Engineer: The target is the bacterial flagellar assembly factor FliW.

Target sequence: MEDGLERIATKAYGEIEVPENSAIQFVGPILGFEEFQYYYLLEVRDLPGFYWLQSKQDANVAFIVIDPRTFMKDYELVIDKIDMDILEIGAGDEVLDYVIVNIPEDPAKMTMNILGPIVINAAKRLGIQGISNKNDYDTKRPIFHSDGEEAKAEKEAAAGQ

Starting binder: SEKMSPKEVEENLERMGKKLMKVKDKKIKRKVLYYIFKFMRLILGNGSKKEFEEALKEFDKIN

Predicted complex (target, then binder):
């Protein structure tokens, strides 16, 4: 069959065209959204590190996901072998990782869920919401800090080489 | 109740992202990021056109 485009409905942009067979199957579901198994990962143009995780099954279901390293330089992805096995990661497979952000009414209080990373085997188009094994990771890591806290965090990241 | 069109949403997000990439001052970057996220929250929450326009008005005041 010839490659082509498929039209999909999105929360942000209405109907758009994406490559056929680009949907990612979530074999480990997103907590609270277990009935949604298929998503598209859509880049936000001109905003590197930001993506929409758009449900194929319901256009009104979408998440903002980010590369956590944009805001946390010492971030590490540490997940169990069980989660890696479900993703069917093989030699040469590209693995992508992101975190869901929560944006309250005051965006200065936004957080990222570094305890529950979104992990994708790009080659096999499989995804999960995993569970991080890093100490002190939680579901509501602040993205914005006071000036003093930013300086402390940067110093600790540099010391931790 | 009146909604911003998908084309306007995409164009404004792109414009905001371009501004973020140009700005070097950390405090100004934070202000730009604040309104980018406010805009994205309005998208997820079915914000009204008025709410989008108010956010853009404040965004446009940023040097």
């Amino acid at each position: 069959m010839e490659d082509g485009l498929e039209r999909i409905a999105t929360k942000a942009y209405g109907e758009i065209e994406v490559p056929e067979n680009s949907a990612i199957q979530f074999v480990g579901p997103i907590l609270g959204f277990e009935e949604f198994q298929y998503y598209y990962l859509l880049e936000v143009r001109d905003l590197p590190g930001f993506y929409w995780l758009q449900s194929k099954q319901d256009a009104n279901v979408a998440f903002i996901v980010i590369d956590p390293r944009t805001f946390m330089k010492d971030y590490e992805l540490v997940i169990d072998k069980i989660d890696m096995d479900i993703l069917e990661i093989g030699a040469g497979d590209e693995v992508l990782d992101y975190v869901i952000v929560n944006i309250p009414e005051d965006p200065a209080k936004m957080t990222m869920n570094i305890l529950g990373p979104i992990v994708i085997n790009a080659a096999k188009r499989l995804g999960i919401q995993g569970i991080s094994n890093k100490n002190d990771y939680d579901t509501k890591r602040p993205i914005f800090h006071s000036d003093g806290e930013e300086a402390k965090a940067e110093k600790e990241a540099a010391a931790g080489q | 109740s009146e909604k911003m069109s998908p084309k306007e949403v995409e164009e404004n997000l792109e414009r905001m992202g371009k501004k973020l990439m140009k700005v070097k001052d950390k405090k100004i970057k934070r202000k730009v990021l604040y309104y980018i996220f406010k805009f994205m929250r309005l998208i997820l929450g079915n914000g009204s056109k008025k709410e989008f326009e108010e956010a853009l008005k404040e965004f446009d005041k940023i040097n």

Analyst: All the structures and binding effects here come from computation, not measurement.

Engineer: Binder L44, in helix 2, rests against target W52, A62 and I64. What is the net effect of L44K on binding?

Analyst: A large predicted loss. The lysine keeps I64 and hydrogen-bonds to the backbone of A62, but loses W52. This hydrophobic patch on the target's strands probably accommodates a charge poorly.

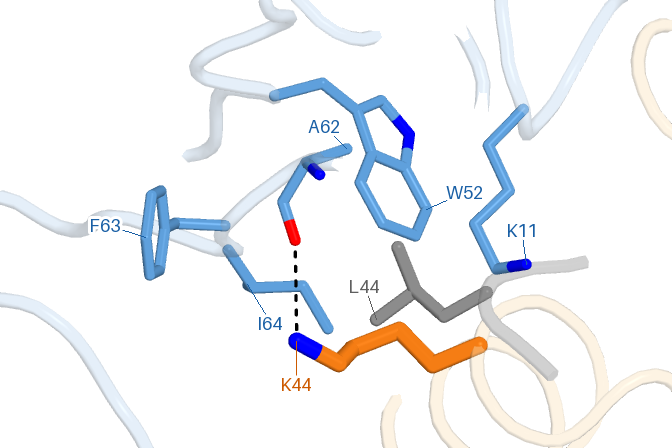
L44K, with the old side chain gray, the new one orange, and target K11, W52, A62, F63 and I64 blue. In every panel, a dashed line is a polar contact in that particular model; the description keeps to bonds found in a majority of the models.

Engineer: In helix 2, binder K26 forms a salt bridge with target E150, and Y34 lies against target P107 and A108. How do K26H and Y34M together affect the bound state?

Analyst: Its predicted stability is about the same, so neither is kept. The histidine has no steady partner, while the methionine retains P107 and A108 and adds target F144. The replacements may each matter little, or they may cancel.

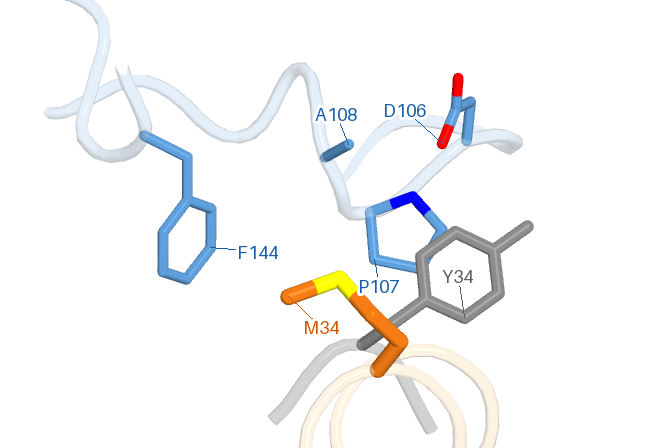
Y34M with target D106, P107, A108 and F144.

Engineer: Back to binder L44, on target W52, A62 and I64. Is L44E an improvement?

Analyst: No, a predicted regression. The glutamate touches W52 and I64 and makes a backbone hydrogen bond to target K11, but loses A62. Binder L13, E14 and I43 also lose contacts. With either charge faring worse, the site seems to want a nonpolar residue.

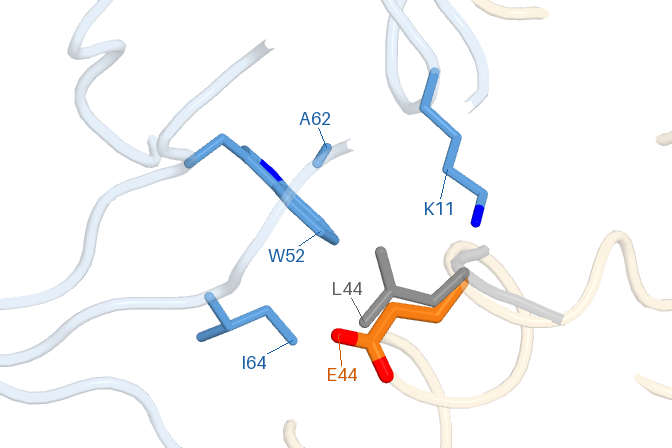
L44E with target K11, W52, A62 and I64.

Engineer: Binder L13, in helix 1, touches target Y13, and I36, in helix 2, touches target L47. What do L13A and I36L together do to affinity?

Analyst: They sharply reduce predicted affinity, and the mutant cannot be placed reliably on the target. Shortening one hydrophobic side chain and reshaping another may spoil the fit, but the blame cannot be assigned to either alone.

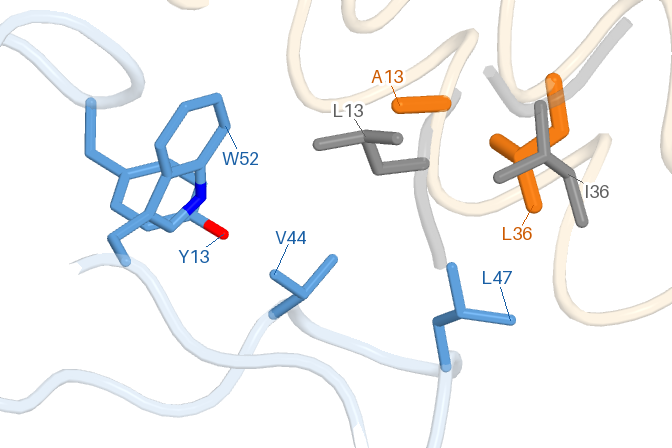
L13A and I36L with target Y13, V44, L47 and W52.

Engineer: Binder L20, in helix 1, only grazes target L47. Tell me plainly whether L20Y helps or harms binding.

Analyst: It helps in the prediction, and this mutant becomes the running best. The tyrosine settles against L47, and binder L33 gains contact with target F50. The larger ring probably fills space that leucine leaves open.

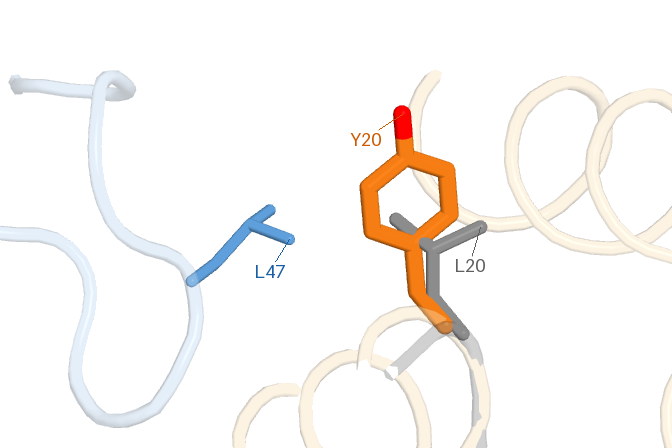
L20Y with target L47.

Engineer: Binder R41, in helix 2, lies along target I103, P104 and E105, hydrogen-bonding to the backbone of I103 and P104. What is the net effect of R41I?

Analyst: A net loss in predicted binding. Isoleucine touches target I103 and P107, while binder F37 shifts from I103 toward target I143 and F144. The likely cost is the hydrogen bonding, which a hydrocarbon side chain cannot supply.

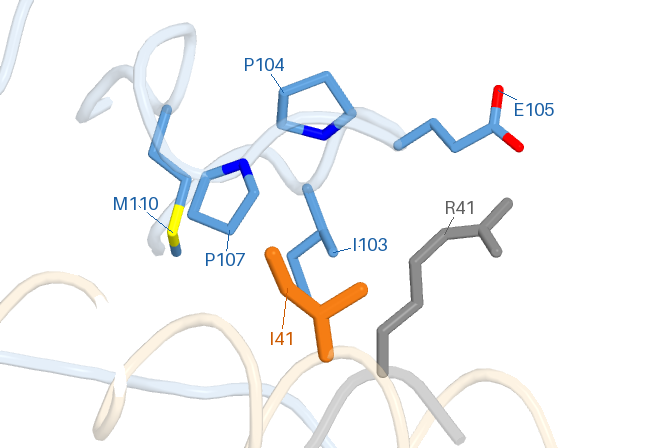
R41I with target I103, P104, E105, P107 and M110.

Engineer: Binder K18, in helix 1, touches target D46. Binder R30, in helix 2, touches target F144 and hydrogen-bonds to the backbone of H145. How would you characterise the impact of K18R with R30N?

Analyst: The modelled bound state is greatly stabilised, and both join the running best. R18 adds a salt bridge to its contact with D46, while N30 keeps F144 without the hydrogen bond. Arginine's broad charged tip suits a carboxylate and may contribute, but neither replacement is tested alone.

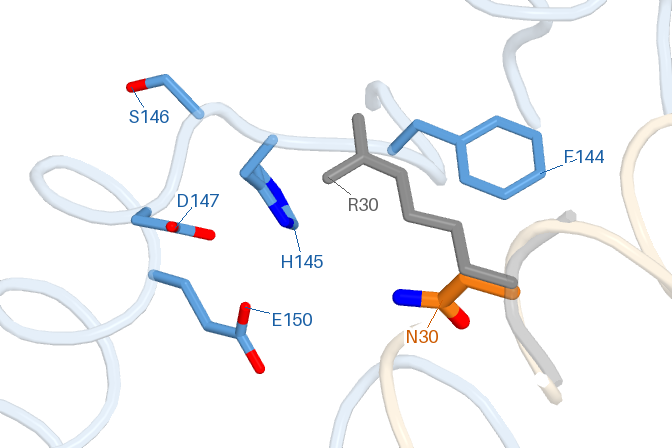
R30N with target F144, H145, S146, D147 and E150.

Engineer: Binder L33, in helix 2, sits among target F50, F71 and F144. Does L33A improve binding?

Analyst: No, predicted binding is about level, so leucine stays. Alanine keeps F71 and F144. Binder Y20 picks up F50 and Y34 gains target M110 and F144, although R41 loses target E105. The neighbours may be compensating for the smaller side chain.

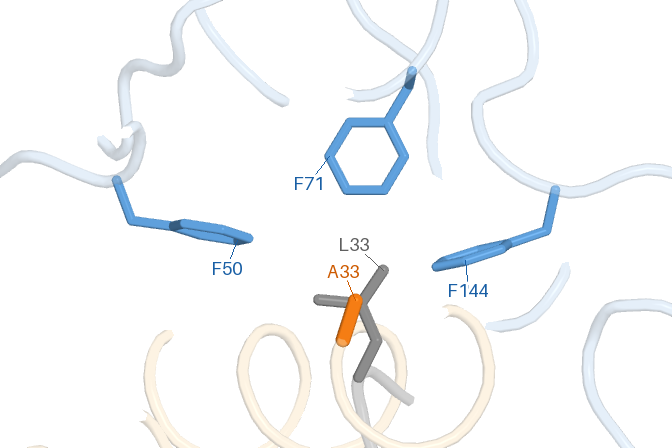
L33A with target F50, F71 and F144.

Engineer: In the running best, binder L13 leans on target V44. What does L13V do to affinity?

Analyst: It is expected to reduce it. Valine hardly reaches V44, though binder M40 now touches that residue. Leucine's extra length probably matters, and valine is also less comfortable in a helix.

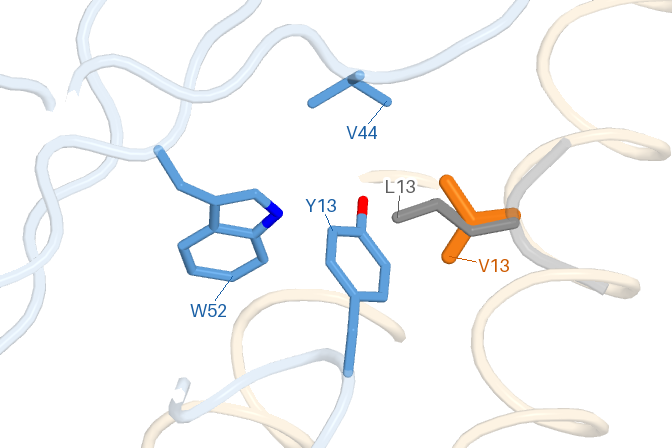
L13V with target Y13, V44 and W52.

Engineer: Binder N46, in the loop after helix 2, hydrogen-bonds to target K11. Does N46G help or harm?

Analyst: It severely harms predicted binding, and no trustworthy bound arrangement emerges. Glycine has no side chain to offer K11 and may loosen the loop, though both explanations are inferences.

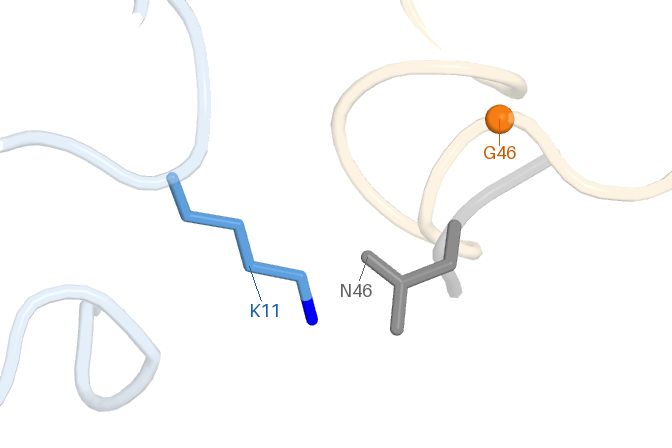
N46G with target K11.

Engineer: Binder I43, in helix 2, nestles against target K11, A12 and W52. What is the net effect of I43K?

Analyst: A large loss in computed binding. Lysine touches A12 and hydrogen-bonds to its backbone, but gives up K11 and W52. Binder P6 also loses target Y13 and G14, and L13 loses target V44. A positive charge probably sits badly on this largely nonpolar patch beside K11.

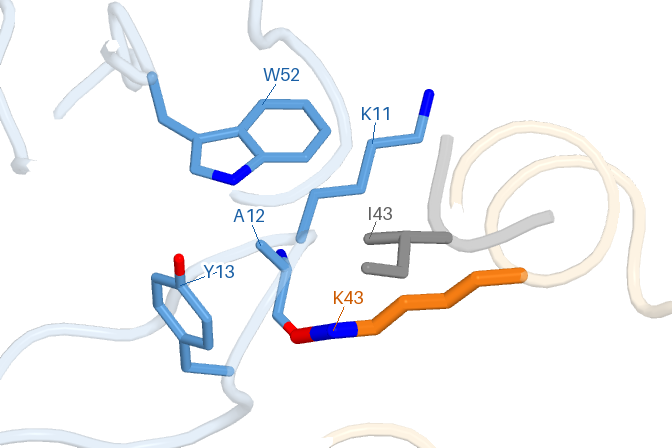
I43K with target K11, A12, Y13 and W52.

Engineer: Binder M21, in helix 1, rests on target P48. How does M21Y affect the bound state?

Analyst: It is predicted to be strongly destabilised. The mutant's placement is too uncertain to read contacts from. Perhaps a rigid ring cannot fit where flexible methionine does.

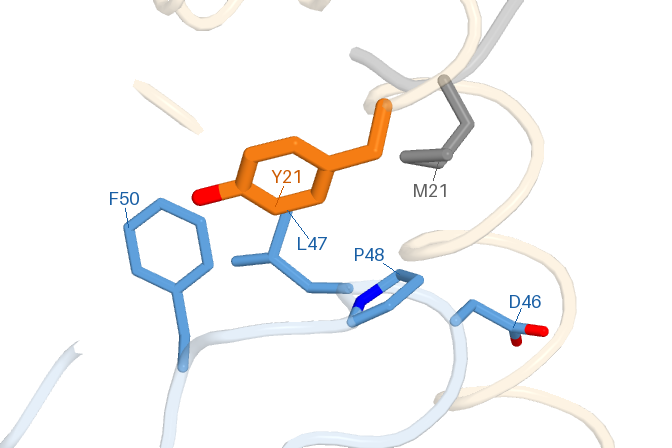
M21Y, laid onto the earlier design's pose, with target D46, L47, P48 and F50.

Engineer: Binder S1, at the start of the chain, has no lasting contact with the target. Is S1D an improvement?

Analyst: No, modelled binding is neither clearly better nor worse, and serine stays. Aspartate finds no steady partner either, presumably because this end lies away from the interface.

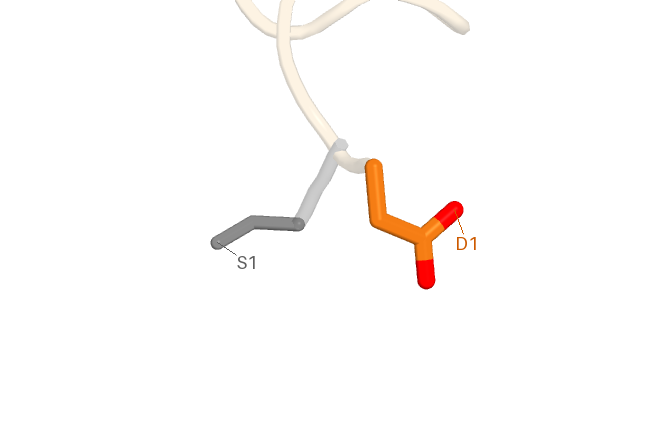
S1D, with the old binder laid onto the new pose and no target residue close enough to draw.

Engineer: Binder F37, in helix 2, presses against target F50, I103 and M110. What does F37A do to affinity?

Analyst: It raises predicted affinity and is carried into the running best. Alanine keeps I103 and M110 but loses F50, while binder L33 gains M110. The ring may crowd this spot, though the contacts alone do not establish that.

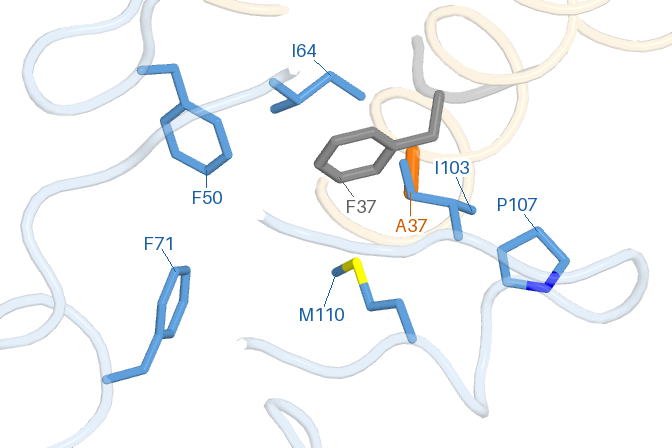
F37A with target F50, I64, F71, I103, P107 and M110.

Engineer: Binder E14, in helix 1, touches target R45 and forms a salt bridge with it, but sits near the like charge of target D46. Does E14R help or harm?

Analyst: Neither, really, in the prediction, so glutamate stays. Arginine touches both residues and pairs with D46, but now lies near the positive R45. It apparently trades one mix of attraction and repulsion for another.

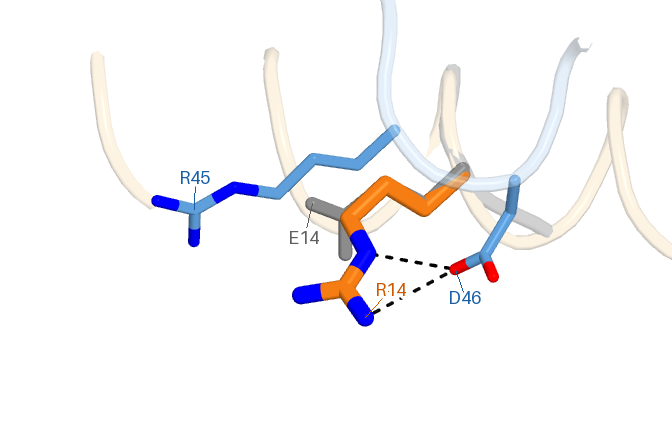
E14R with target R45 and D46.

Engineer: Binder L33 now contacts target F50, F71, M110 and F144. What is the net effect of L33K?

Analyst: A large net loss in predicted binding. Lysine loses F50, keeps the others and forms a salt bridge with target D147, while binder L44 gains a backbone hydrogen bond to target K11. Those additions probably cannot repay the cost of placing a charge among hydrophobic side chains.

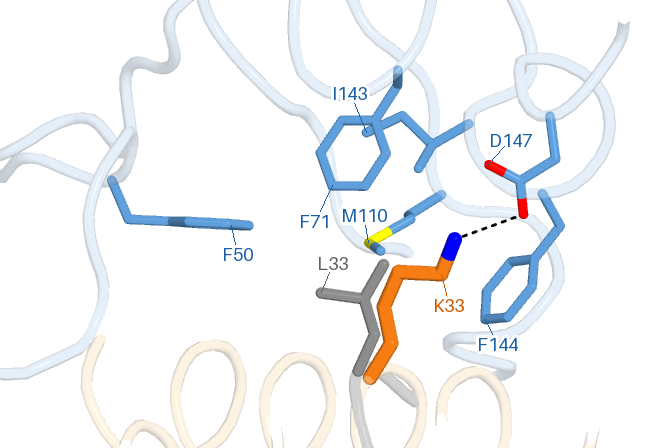
L33K with target F50, F71, M110, I143, F144 and D147.

Engineer: Which design comes out best overall?

Analyst: The one carrying K18R, L20Y, R30N and F37A. It is predicted to bind far better than the start, with a confidently modelled interface.

Final binder: SEKMSPKEVEENLERMGRKYMKVKDKKIKNKVLYYIAKFMRLILGNGSKKEFEEALKEFDKIN

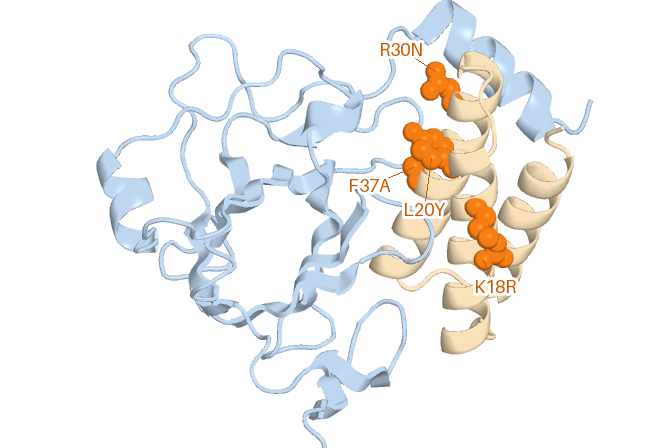
The whole final complex, with the target pale blue, the binder pale orange and the side chains that differ from the start as orange spheres.

Engineer: What does this target want from a binder?

Analyst: The predictions favor a hydrophobic face across helices 1 and 2, with side chains sized to each site. Binder I43 and L44 cover the patch around target W52, L13 reaches target V44, and L33 meets target F50, F71 and F144, though alanine is tolerated there. They favor tyrosine at binder position 20 against target L47, methionine at 21 against target P48, and small alanine at 37 beside target I103 and M110.

Around that face, they favor polar partners: binder R41 for the backbone of target I103 and P104, and N46 for target K11. Binder R18 and N30, beside target D46 and F144 respectively, are favored as a pair.

The changes they warn against in the binder are lysine at 33 or 43, either charge at 44, a shorter side chain at 13, tyrosine at 21, and removing the hydrogen-bonding side chains at 41 and 46.